User: How can an antibody grip a site made mostly of loops, where prolines and other nonpolar side chains lie among exposed backbone groups? My target is a MIP18 family-like domain-containing protein, possibly just one domain of it.

Target sequence: MAEEIQLIDALKQVIDPELMVNIVDLGLVYDIAQEEEGVVQVQMTLTSPACPAGPQIISQAKMALEGVEDVNEAKIELVMSPPWSPERMTDDARDQLGIF

Starting antibody Fv: VH: DVQLQESGPSLVKPSQTLSLTCSVTGDSSTFLYWSWIRKFPGNRLEYMGFVTIIGTTFYNPSLKSRISITRDTSKNQYYLDLNSVTTEDTATYYCANGNMDYWGQGTLVTVSA VL: DIVLTQSPATLSVTPGNSVSLSCRASQSVDEFLHWYQQKSHESPRLLIKYVSQSASGIPSRFSGSGSGTDFTLSINSVETEDFGMYFCQQQDYDSLTFGGGTKLEIK

Backbone model:
């Protein structure tokens, strides 16, 4: 099994190209679970159905996780509950976006 | 509660620039994007583009040579400029937040000589 | 651009009956397909996100299904307030497009 910090670090390489903040700091990653046979399940959301970067972000998250040693497959589940809100962002993300 | 409202001219002449303002009142601190959408006669919808909280823009490729979306954070206002309009730009123009769950009422703009 | 073809163009229904509205994409849009309602003289309203997930405050009689290129919006037991236009929208890397719409009207 991969270390959880390795999975988080991999996901931090995925940048929302419209906001220029990584998806972990944006608070888009809701849950990470590891299953047998090197399968990783991730629950995540997106900030907008009108953002054209959504499909790219999902694809990049899957690829980033599958690049981690001991990960054979990553499965991304889009979840809309609870709704994403800016309160999920880290302080670093808020600073980058100019909000509190 | 948050309200968005479009304002600007209802009549624009061909070849001129169509300029609209989206004014946002109430607590919009959770908004990261502001979008413009238009509906043509005959009920066809077109997504025009957005501007983000950091100033990044996306424009529909069909409009990219003519469109500019900007913002004034101090006024909580978001602007649409569409250059070189023709009668085919006659439509109802809407602004909305990025989640597409808050919309203005829309404003009809007619392009006519 | 990805073309979304909605059918039928007009659907007449007696209130209380159930209907299904079709949206077909010219190429796969995976799960990135959304549905909007627009009543006469109103702004569009988001109904369904990501194929099957209800937007906030949407009545349970609205549901979505499908994948890839073929998608369906279902309305169980249509109410008089449901008449109007219904649009699908896809979320592509380079563009966003709406379908041509289906008008739901009283039979």
């Amino acid at each position: 099994m991969a270390e959880e910090i390795q999975l988080i670090d991999a996901l931090k390489q995925v940048i929302d190209p419209e906001l220029m903040v990584n998806i972990v700091d944006l608070g888009l990653v809701y849950d990470i679970a590891q299953e047998e046979e090197g399968v990783v399940q991730v629950q995540m959301t997106l900030t907008s159905p009108a953002c054209p970067a959504g499909p790219q972000i999902i694809s990049q998250a899957k690829m980033a996780l599958e690049g981690v040693e001991d990960v054979n497959e990553a499965k991304i589940e889009l979840v809309m509950s609870p709704p994403w809100s800016p309160e999920r962002m880290t302080d670093d993300a808020r600073d980058q976006l100019g909000i509190f | 509660d948050v309200q968005l409202q479009e304002s600007g001219p209802s009549l624009v002449k061909p070849s001129q620039t169509l300029s609209l303002t989206c004014s946002v009142t109430g607590d919009s601190s959770t908004f990261l994007y502001w979008s413009w959408i238009r509906k043509f006669p005959g009920n066809r919808l077109e997504y025009m583009g957005f501007v983000t909280i950091i100033g990044t823009t996306f424009y529909n490729p069909s409009l990219k040579s003519r469109i500019s979306i900007t913002r004034d954070t101090s006024k909580n206002q978001y602007y649409l400029d569409l250059n070189s309009v023709t009668t085919e730009d006659t439509a109802t123009y809407y602004c909305a937040n990025g989640n597409m769950d808050y919309w203005g009422q829309g404003t009809l703009v007619t392009v006519s000589a | 651009d990805i073309v979304l073809t909605q059918s039928p163009a007009t659907l007449s229904v007696t209130p209380g009956n159930s209907v299904s509205l079709s949206c077909r994409a010219s190429q796969s849009v995976d799960e990135f397909l959304h549905w909007y309602q627009q009543k006469s003289h109103e702004s569009p309203r988001l109904l369904i996100k990501y194929v099957s997930q209800s937007a906030s405050g949407i009545p349970s009689r609205f549901s979505g299904s499908g994948s890839g290129t073929d998608f369906t919006l279902s309305i169980n037991s249509v109410e008089t307030e449901d008449f109007g236009m219904y649009f699908c929208q896809q979320q592509d890397y380079d563009s966003l497009t709406f379908g041509g719409g289906t008008k739901l009207e009283i039979k």

Reply: It has to cover the greasy patches while supplying hydrogen-bond partners for the backbone it buries. All structures and binding effects here are computed predictions, not experimental measurements. H: and L: mark the antibody's heavy and light chains, target residues have no prefix, and numbering runs sequentially along each chain.

User: What does H:Tyr33Gly + L:Asp92Trp do?

Reply: It is expected to hurt badly, so the starting design remains the current lead. H:Tyr33, in CDR-H1, lies against Glu18, Leu19 and Cys51, while L:Asp92, in CDR-L3, only grazes Pro52. The variant has no reliable modelled pose. Losing the tyrosine ring could leave a cavity, but the swaps cannot be judged separately.

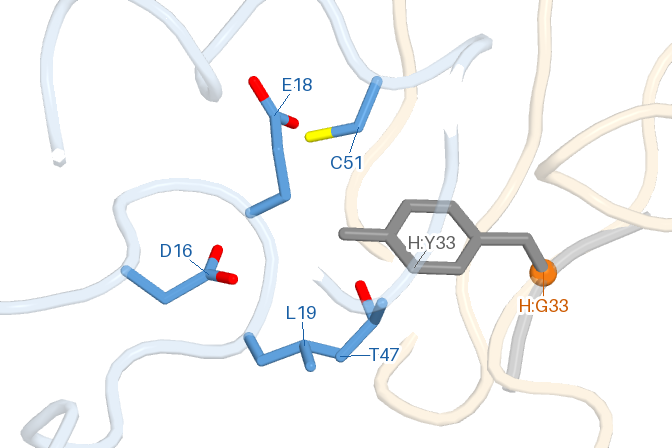
H:Tyr33Gly is overlaid on the earlier pose near Glu18, Leu19 and Cys51, with the old side chain gray, the new orange and target residues blue. Each close-up shows one of several predicted models, with close polar atoms joined by dashes; the description keeps to bonds found in a majority of the models.

User: And H:Leu32Phe + L:Phe32Asn?

Reply: This is a far poorer predicted binder, with no trustworthy pose. H:Leu32 normally nestles against Leu19, Thr47 and Trp84, and L:Phe32 covers Gly54, Pro55 and Leu78. Crowding the first patch or making the second polar could each be responsible.

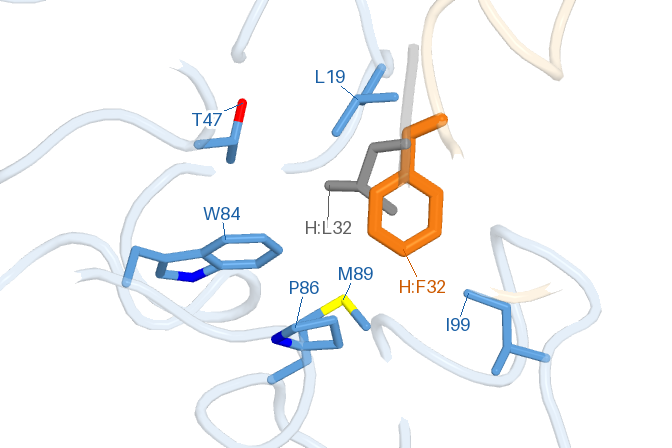
H:Leu32Phe is shown with Leu19, Thr47 and Trp84.

User: What about L:Gln53Phe?

Reply: The predicted effect is positive, and this variant becomes the current lead. Both residues at this CDR-L2 position touch Met80, but an aromatic ring probably suits methionine's sulfur and methyl group better than an amide does. The gain comes despite L:Tyr93 losing its contacts with Pro55 and its hydrogen bond to the Gln56 backbone.

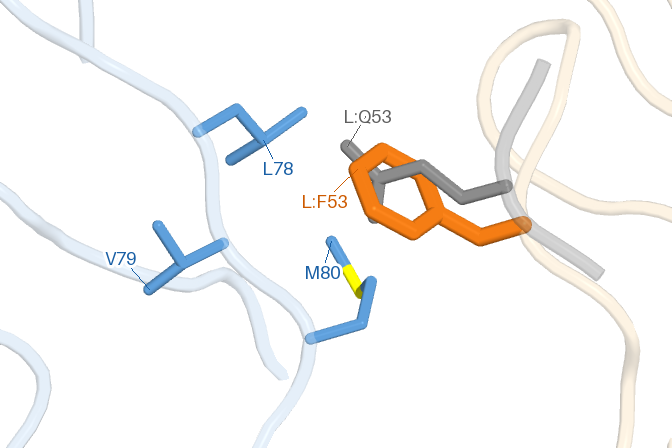
L:Gln53Phe is shown with Leu78, Val79 and Met80.

User: Does H:Ser29Asn matter?

Reply: It is predicted to be tolerated, with essentially no change, so the lead stays. Either small polar residue merely brushes Pro86 from the edge of CDR-H1.

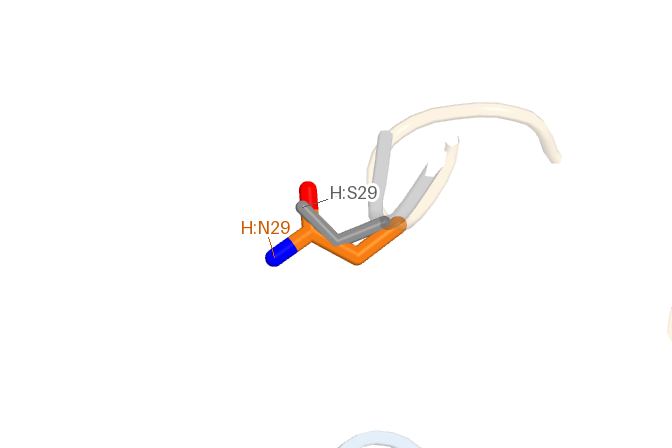
H:Ser29Asn is shown with no target residue close enough to draw.

User: How does H:Tyr33Val fare?

Reply: It is expected to reduce affinity and is dropped. The lead's tyrosine reaches Glu18 and Cys51, whereas valine makes no lasting target contact, and H:Thr52 also loses Leu19. Valine is hydrophobic but apparently too short.

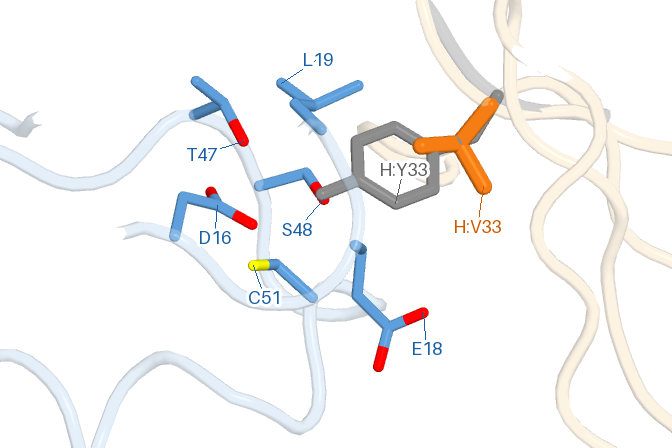
H:Tyr33Val is shown with Glu18, Leu19, Ser48 and Cys51.

User: What happens with L:Phe53Gln + L:Gln91Asn?

Reply: The pair is predicted to be severely damaging. L:Gln53 still touches Met80, but undoes the earlier gain. In CDR-L3, L:Gln91 hydrogen-bonds to the backbone of Ser48 and Cys51. The shorter asparagine trades the Ser48 bond for one to Pro49 and stops packing against Cys51 and Pro55. The drop exceeds what the reversal alone suggests, so amide reach probably matters too.

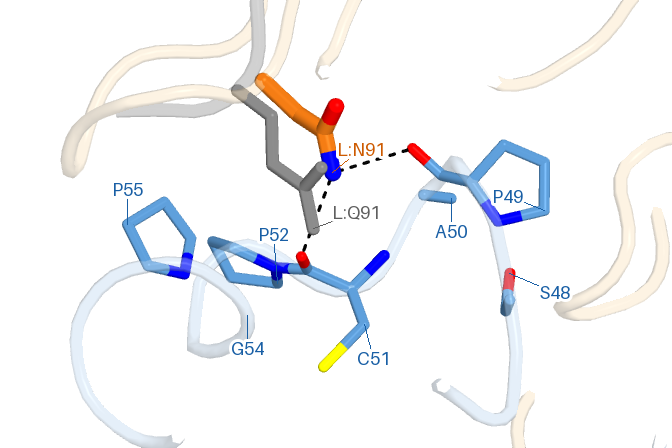
L:Gln91Asn is shown with Ser48, Pro49, Cys51 and Pro55.

User: And L:His34Gly?

Reply: The predicted effect is negative. This CDR-L1 histidine rests on Pro49 and hydrogen-bonds to its backbone, while glycine makes no steady contact. L:Lys49 and L:Tyr50 now touch Pro49, but L:Gln89 and L:Gln91 lose their bonds to Pro49 and Ser48, respectively. The ring may help seat this loop.

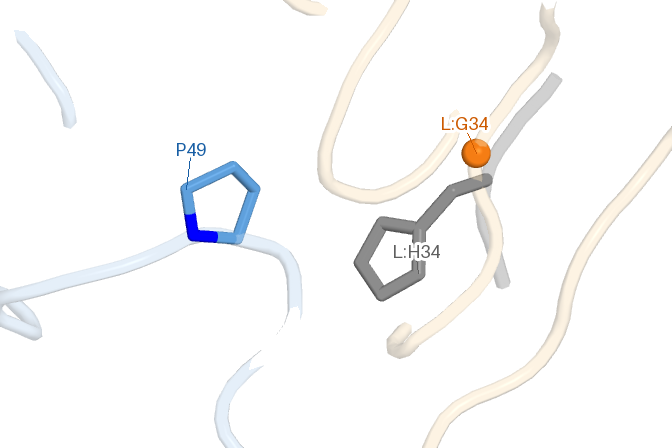
L:His34Gly is shown with Pro49.

User: What does H:Leu32Pro do?

Reply: It gives a poorer predicted binder. Proline keeps the contacts with Leu19 and Trp84, and H:Phe31 gains Pro86, although L:His34 loses its hydrogen bond to Pro49. The local contacts do not explain the decline, but proline's rigid backbone may suit CDR-H1 poorly.

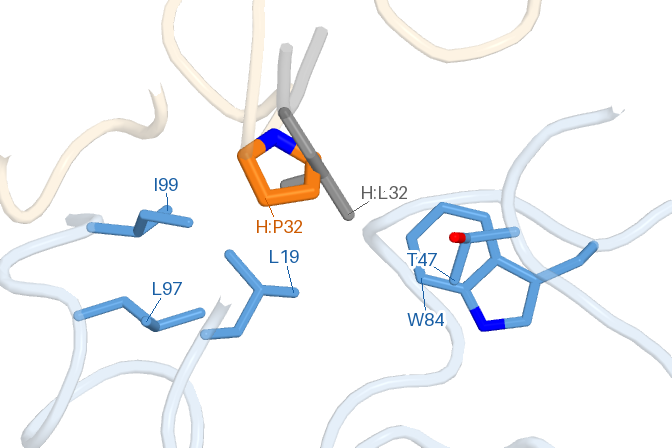
H:Leu32Pro is shown with Leu19, Thr47 and Trp84.

User: How about H:Gly98Asp?

Reply: It is expected to enhance affinity and joins L:Phe53 in the current lead. This CDR-H3 position bonds to Ser48 through its own backbone before and after. H:Tyr33 gains a hydrogen bond to the Cys51 backbone, while L:His34 loses its bond to Pro49. The carboxylate has no evident target partner, so the benefit may be indirect, through loop shape.

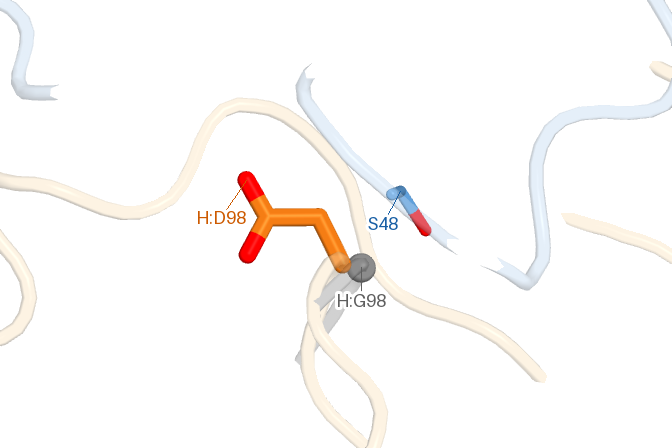
H:Gly98Asp is shown with Ser48.

User: What about H:Ile53Leu + H:Asp98Tyr?

Reply: Together they are expected to hurt greatly. In CDR-H2, leucine touches Leu97 and Ile99 just as isoleucine does. H:Tyr98 keeps the Ser48 bond and adds packing against Trp84, but H:Tyr33 loses Cys51 and L:Phe32 loses Gly54. The bulky ring may displace its neighbors, though neither swap is isolated.

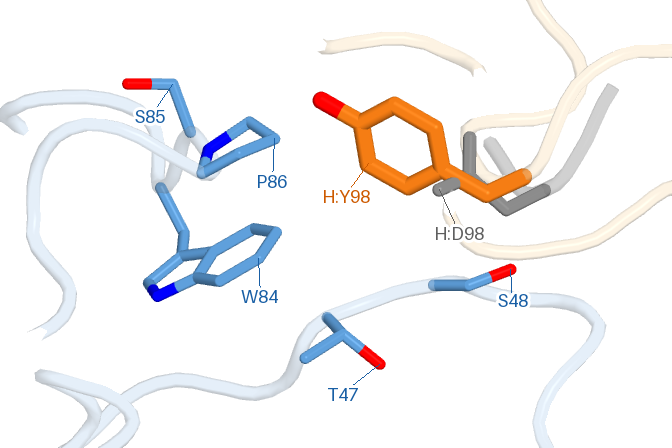
H:Asp98Tyr is shown with Thr47, Ser48 and Trp84.

User: And L:Glu31Tyr + L:Gln91Arg?

Reply: The predicted effect is strongly negative. In CDR-L1, tyrosine adds Ile58 to the glutamate's Leu78 contact. L:Arg91 touches Cys51 and Pro52 but loses glutamine's hydrogen bonds to Ser48 and Cys51, and H:Tyr33 also loses its Cys51 bond. A long, charged side chain plausibly fits this loop badly, although the tyrosine could share the blame.

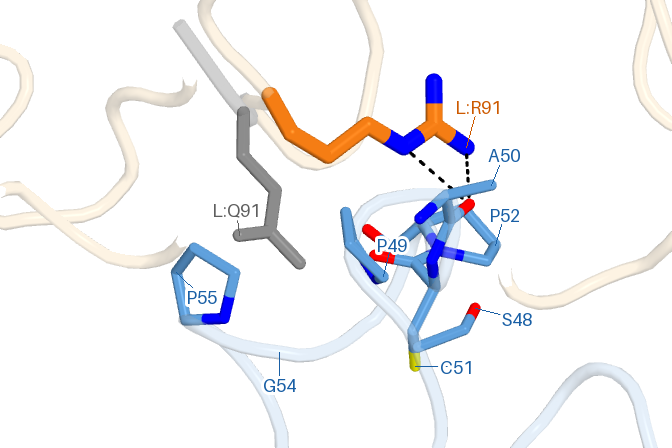
L:Gln91Arg is shown with Ser48, Pro49, Cys51 and Pro52.

User: How does L:His34Phe compare?

Reply: It is predicted to be damaging. Both rings lie against Pro49, and L:Tyr93 gains Ala53, but L:Tyr50 loses its hydrogen bond to the Ser48 backbone and L:Leu96 loses Pro52. Taken with the glycine result, this suggests that histidine's particular size and polarity suit the spot.

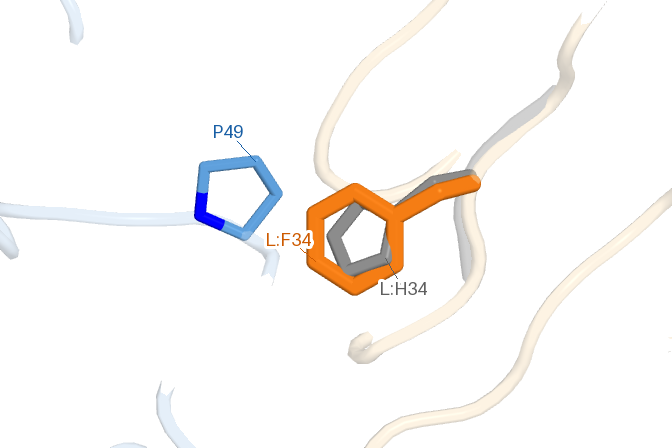
L:His34Phe is shown with Pro49.

User: What does H:Asp98Glu + L:Tyr50Trp do?

Reply: It is expected to reduce affinity. Glutamate keeps the backbone bond to Ser48 and also packs against it. In CDR-L2, tryptophan retains Leu46, Leu78 and Met80 and adds packing on Ser48 and Pro49, but loses tyrosine's hydrogen bond to Ser48. H:Leu32 also loses Leu19, and H:Tyr33 stops packing against Ser48. Either enlargement might crowd the loop.

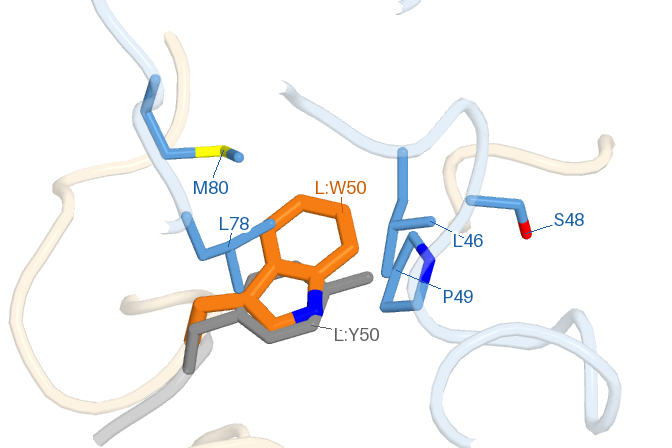
L:Tyr50Trp is shown with Leu46, Ser48, Pro49, Leu78 and Met80.

User: And H:Tyr33Arg?

Reply: This is a much poorer predicted binder, lacking a dependable pose. The lead's tyrosine both packs against and hydrogen-bonds to Ser48 and Cys51. Arginine has length and hydrogen-bond donors, but a flexible, charged chain seemingly cannot replace a flat, neutral ring.

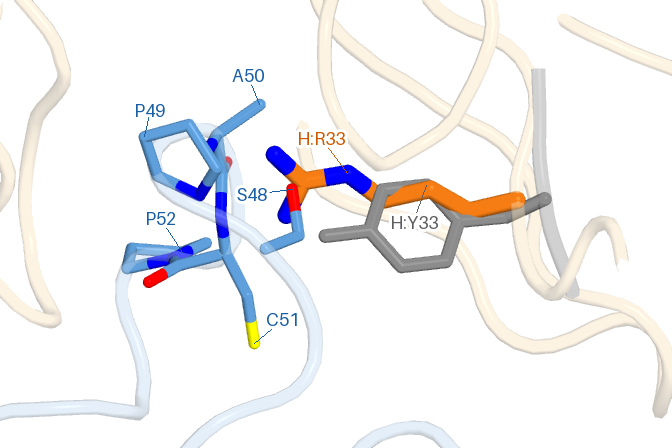
H:Tyr33Arg is overlaid on the earlier pose near Ser48, Cys51 and Pro52.

User: What about L:Asp92Trp + L:Tyr93Asp?

Reply: The pair is predicted to be advantageous and becomes the current lead. L:Asp92 only grazes Pro52, whereas tryptophan lies against Pro55, a favorable sort of ring pairing. L:Asp93 gives up tyrosine's Gln56 contact and backbone bond to Pro52. L:His34 regains its Pro49 bond as L:Gln89 loses its own. Moving the aromatic ring along CDR-L3 may improve the fit, but neither swap earns sole credit. L:Asp92Trp also appears in the damaging first variant, which casts more suspicion on H:Tyr33Gly there.

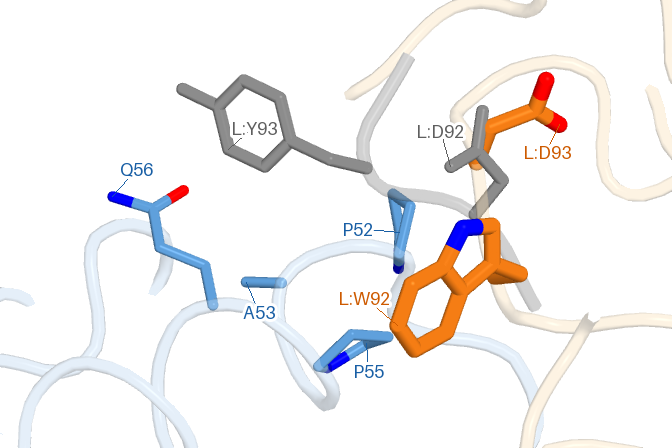
L:Asp92Trp + L:Tyr93Asp is shown with Pro52, Ala53, Pro55 and Gln56.

User: Which design is best overall?

Reply: The one carrying H:Gly98Asp + L:Gln53Phe + L:Asp92Trp + L:Tyr93Asp. It is a far better predicted binder than the start, with a confidently modelled interface.

Its sequence: VH: DVQLQESGPSLVKPSQTLSLTCSVTGDSSTFLYWSWIRKFPGNRLEYMGFVTIIGTTFYNPSLKSRISITRDTSKNQYYLDLNSVTTEDTATYYCANDNMDYWGQGTLVTVSA VL: DIVLTQSPATLSVTPGNSVSLSCRASQSVDEFLHWYQQKSHESPRLLIKYVSFSASGIPSRFSGSGSGTDFTLSINSVETEDFGMYFCQQQWDDSLTFGGGTKLEIK

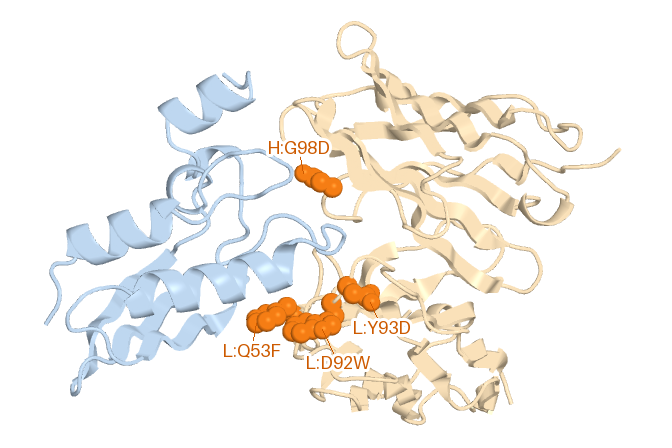
The whole final complex shows the target in pale blue, the binder in pale orange and the changed side chains as orange spheres.

User: So what does this target want from a binder?

Reply: The predictions favor closely fitted hydrogen-bonding groups around the loop from Ser48 to Pro52: tyrosine at H:33, histidine at L:34 and glutamine at L:91. Aspartate is preferred at H:98, whose backbone binds Ser48.

Around that center, they favor nonpolar cover. H:Leu32 meets Leu19 and Trp84, while H:Ile53 and H:Ile54 meet Leu97. L:Phe32 and L:Tyr50 cover Leu46 and Leu78, L:Phe53 meets Met80, and L:Trp92, paired with L:Asp93, meets Pro55. Of these, only H:32 and L:53 are tested by single swaps.

The predictions argue against shrinking H:33 or putting arginine there, glycine or phenylalanine at L:34, and proline at H:32. From paired swaps only, they also discourage changing L:Gln91 or enlarging H:Asp98. Added bulk and contact are not expected to help when they cost hydrogen bonds to the central loop.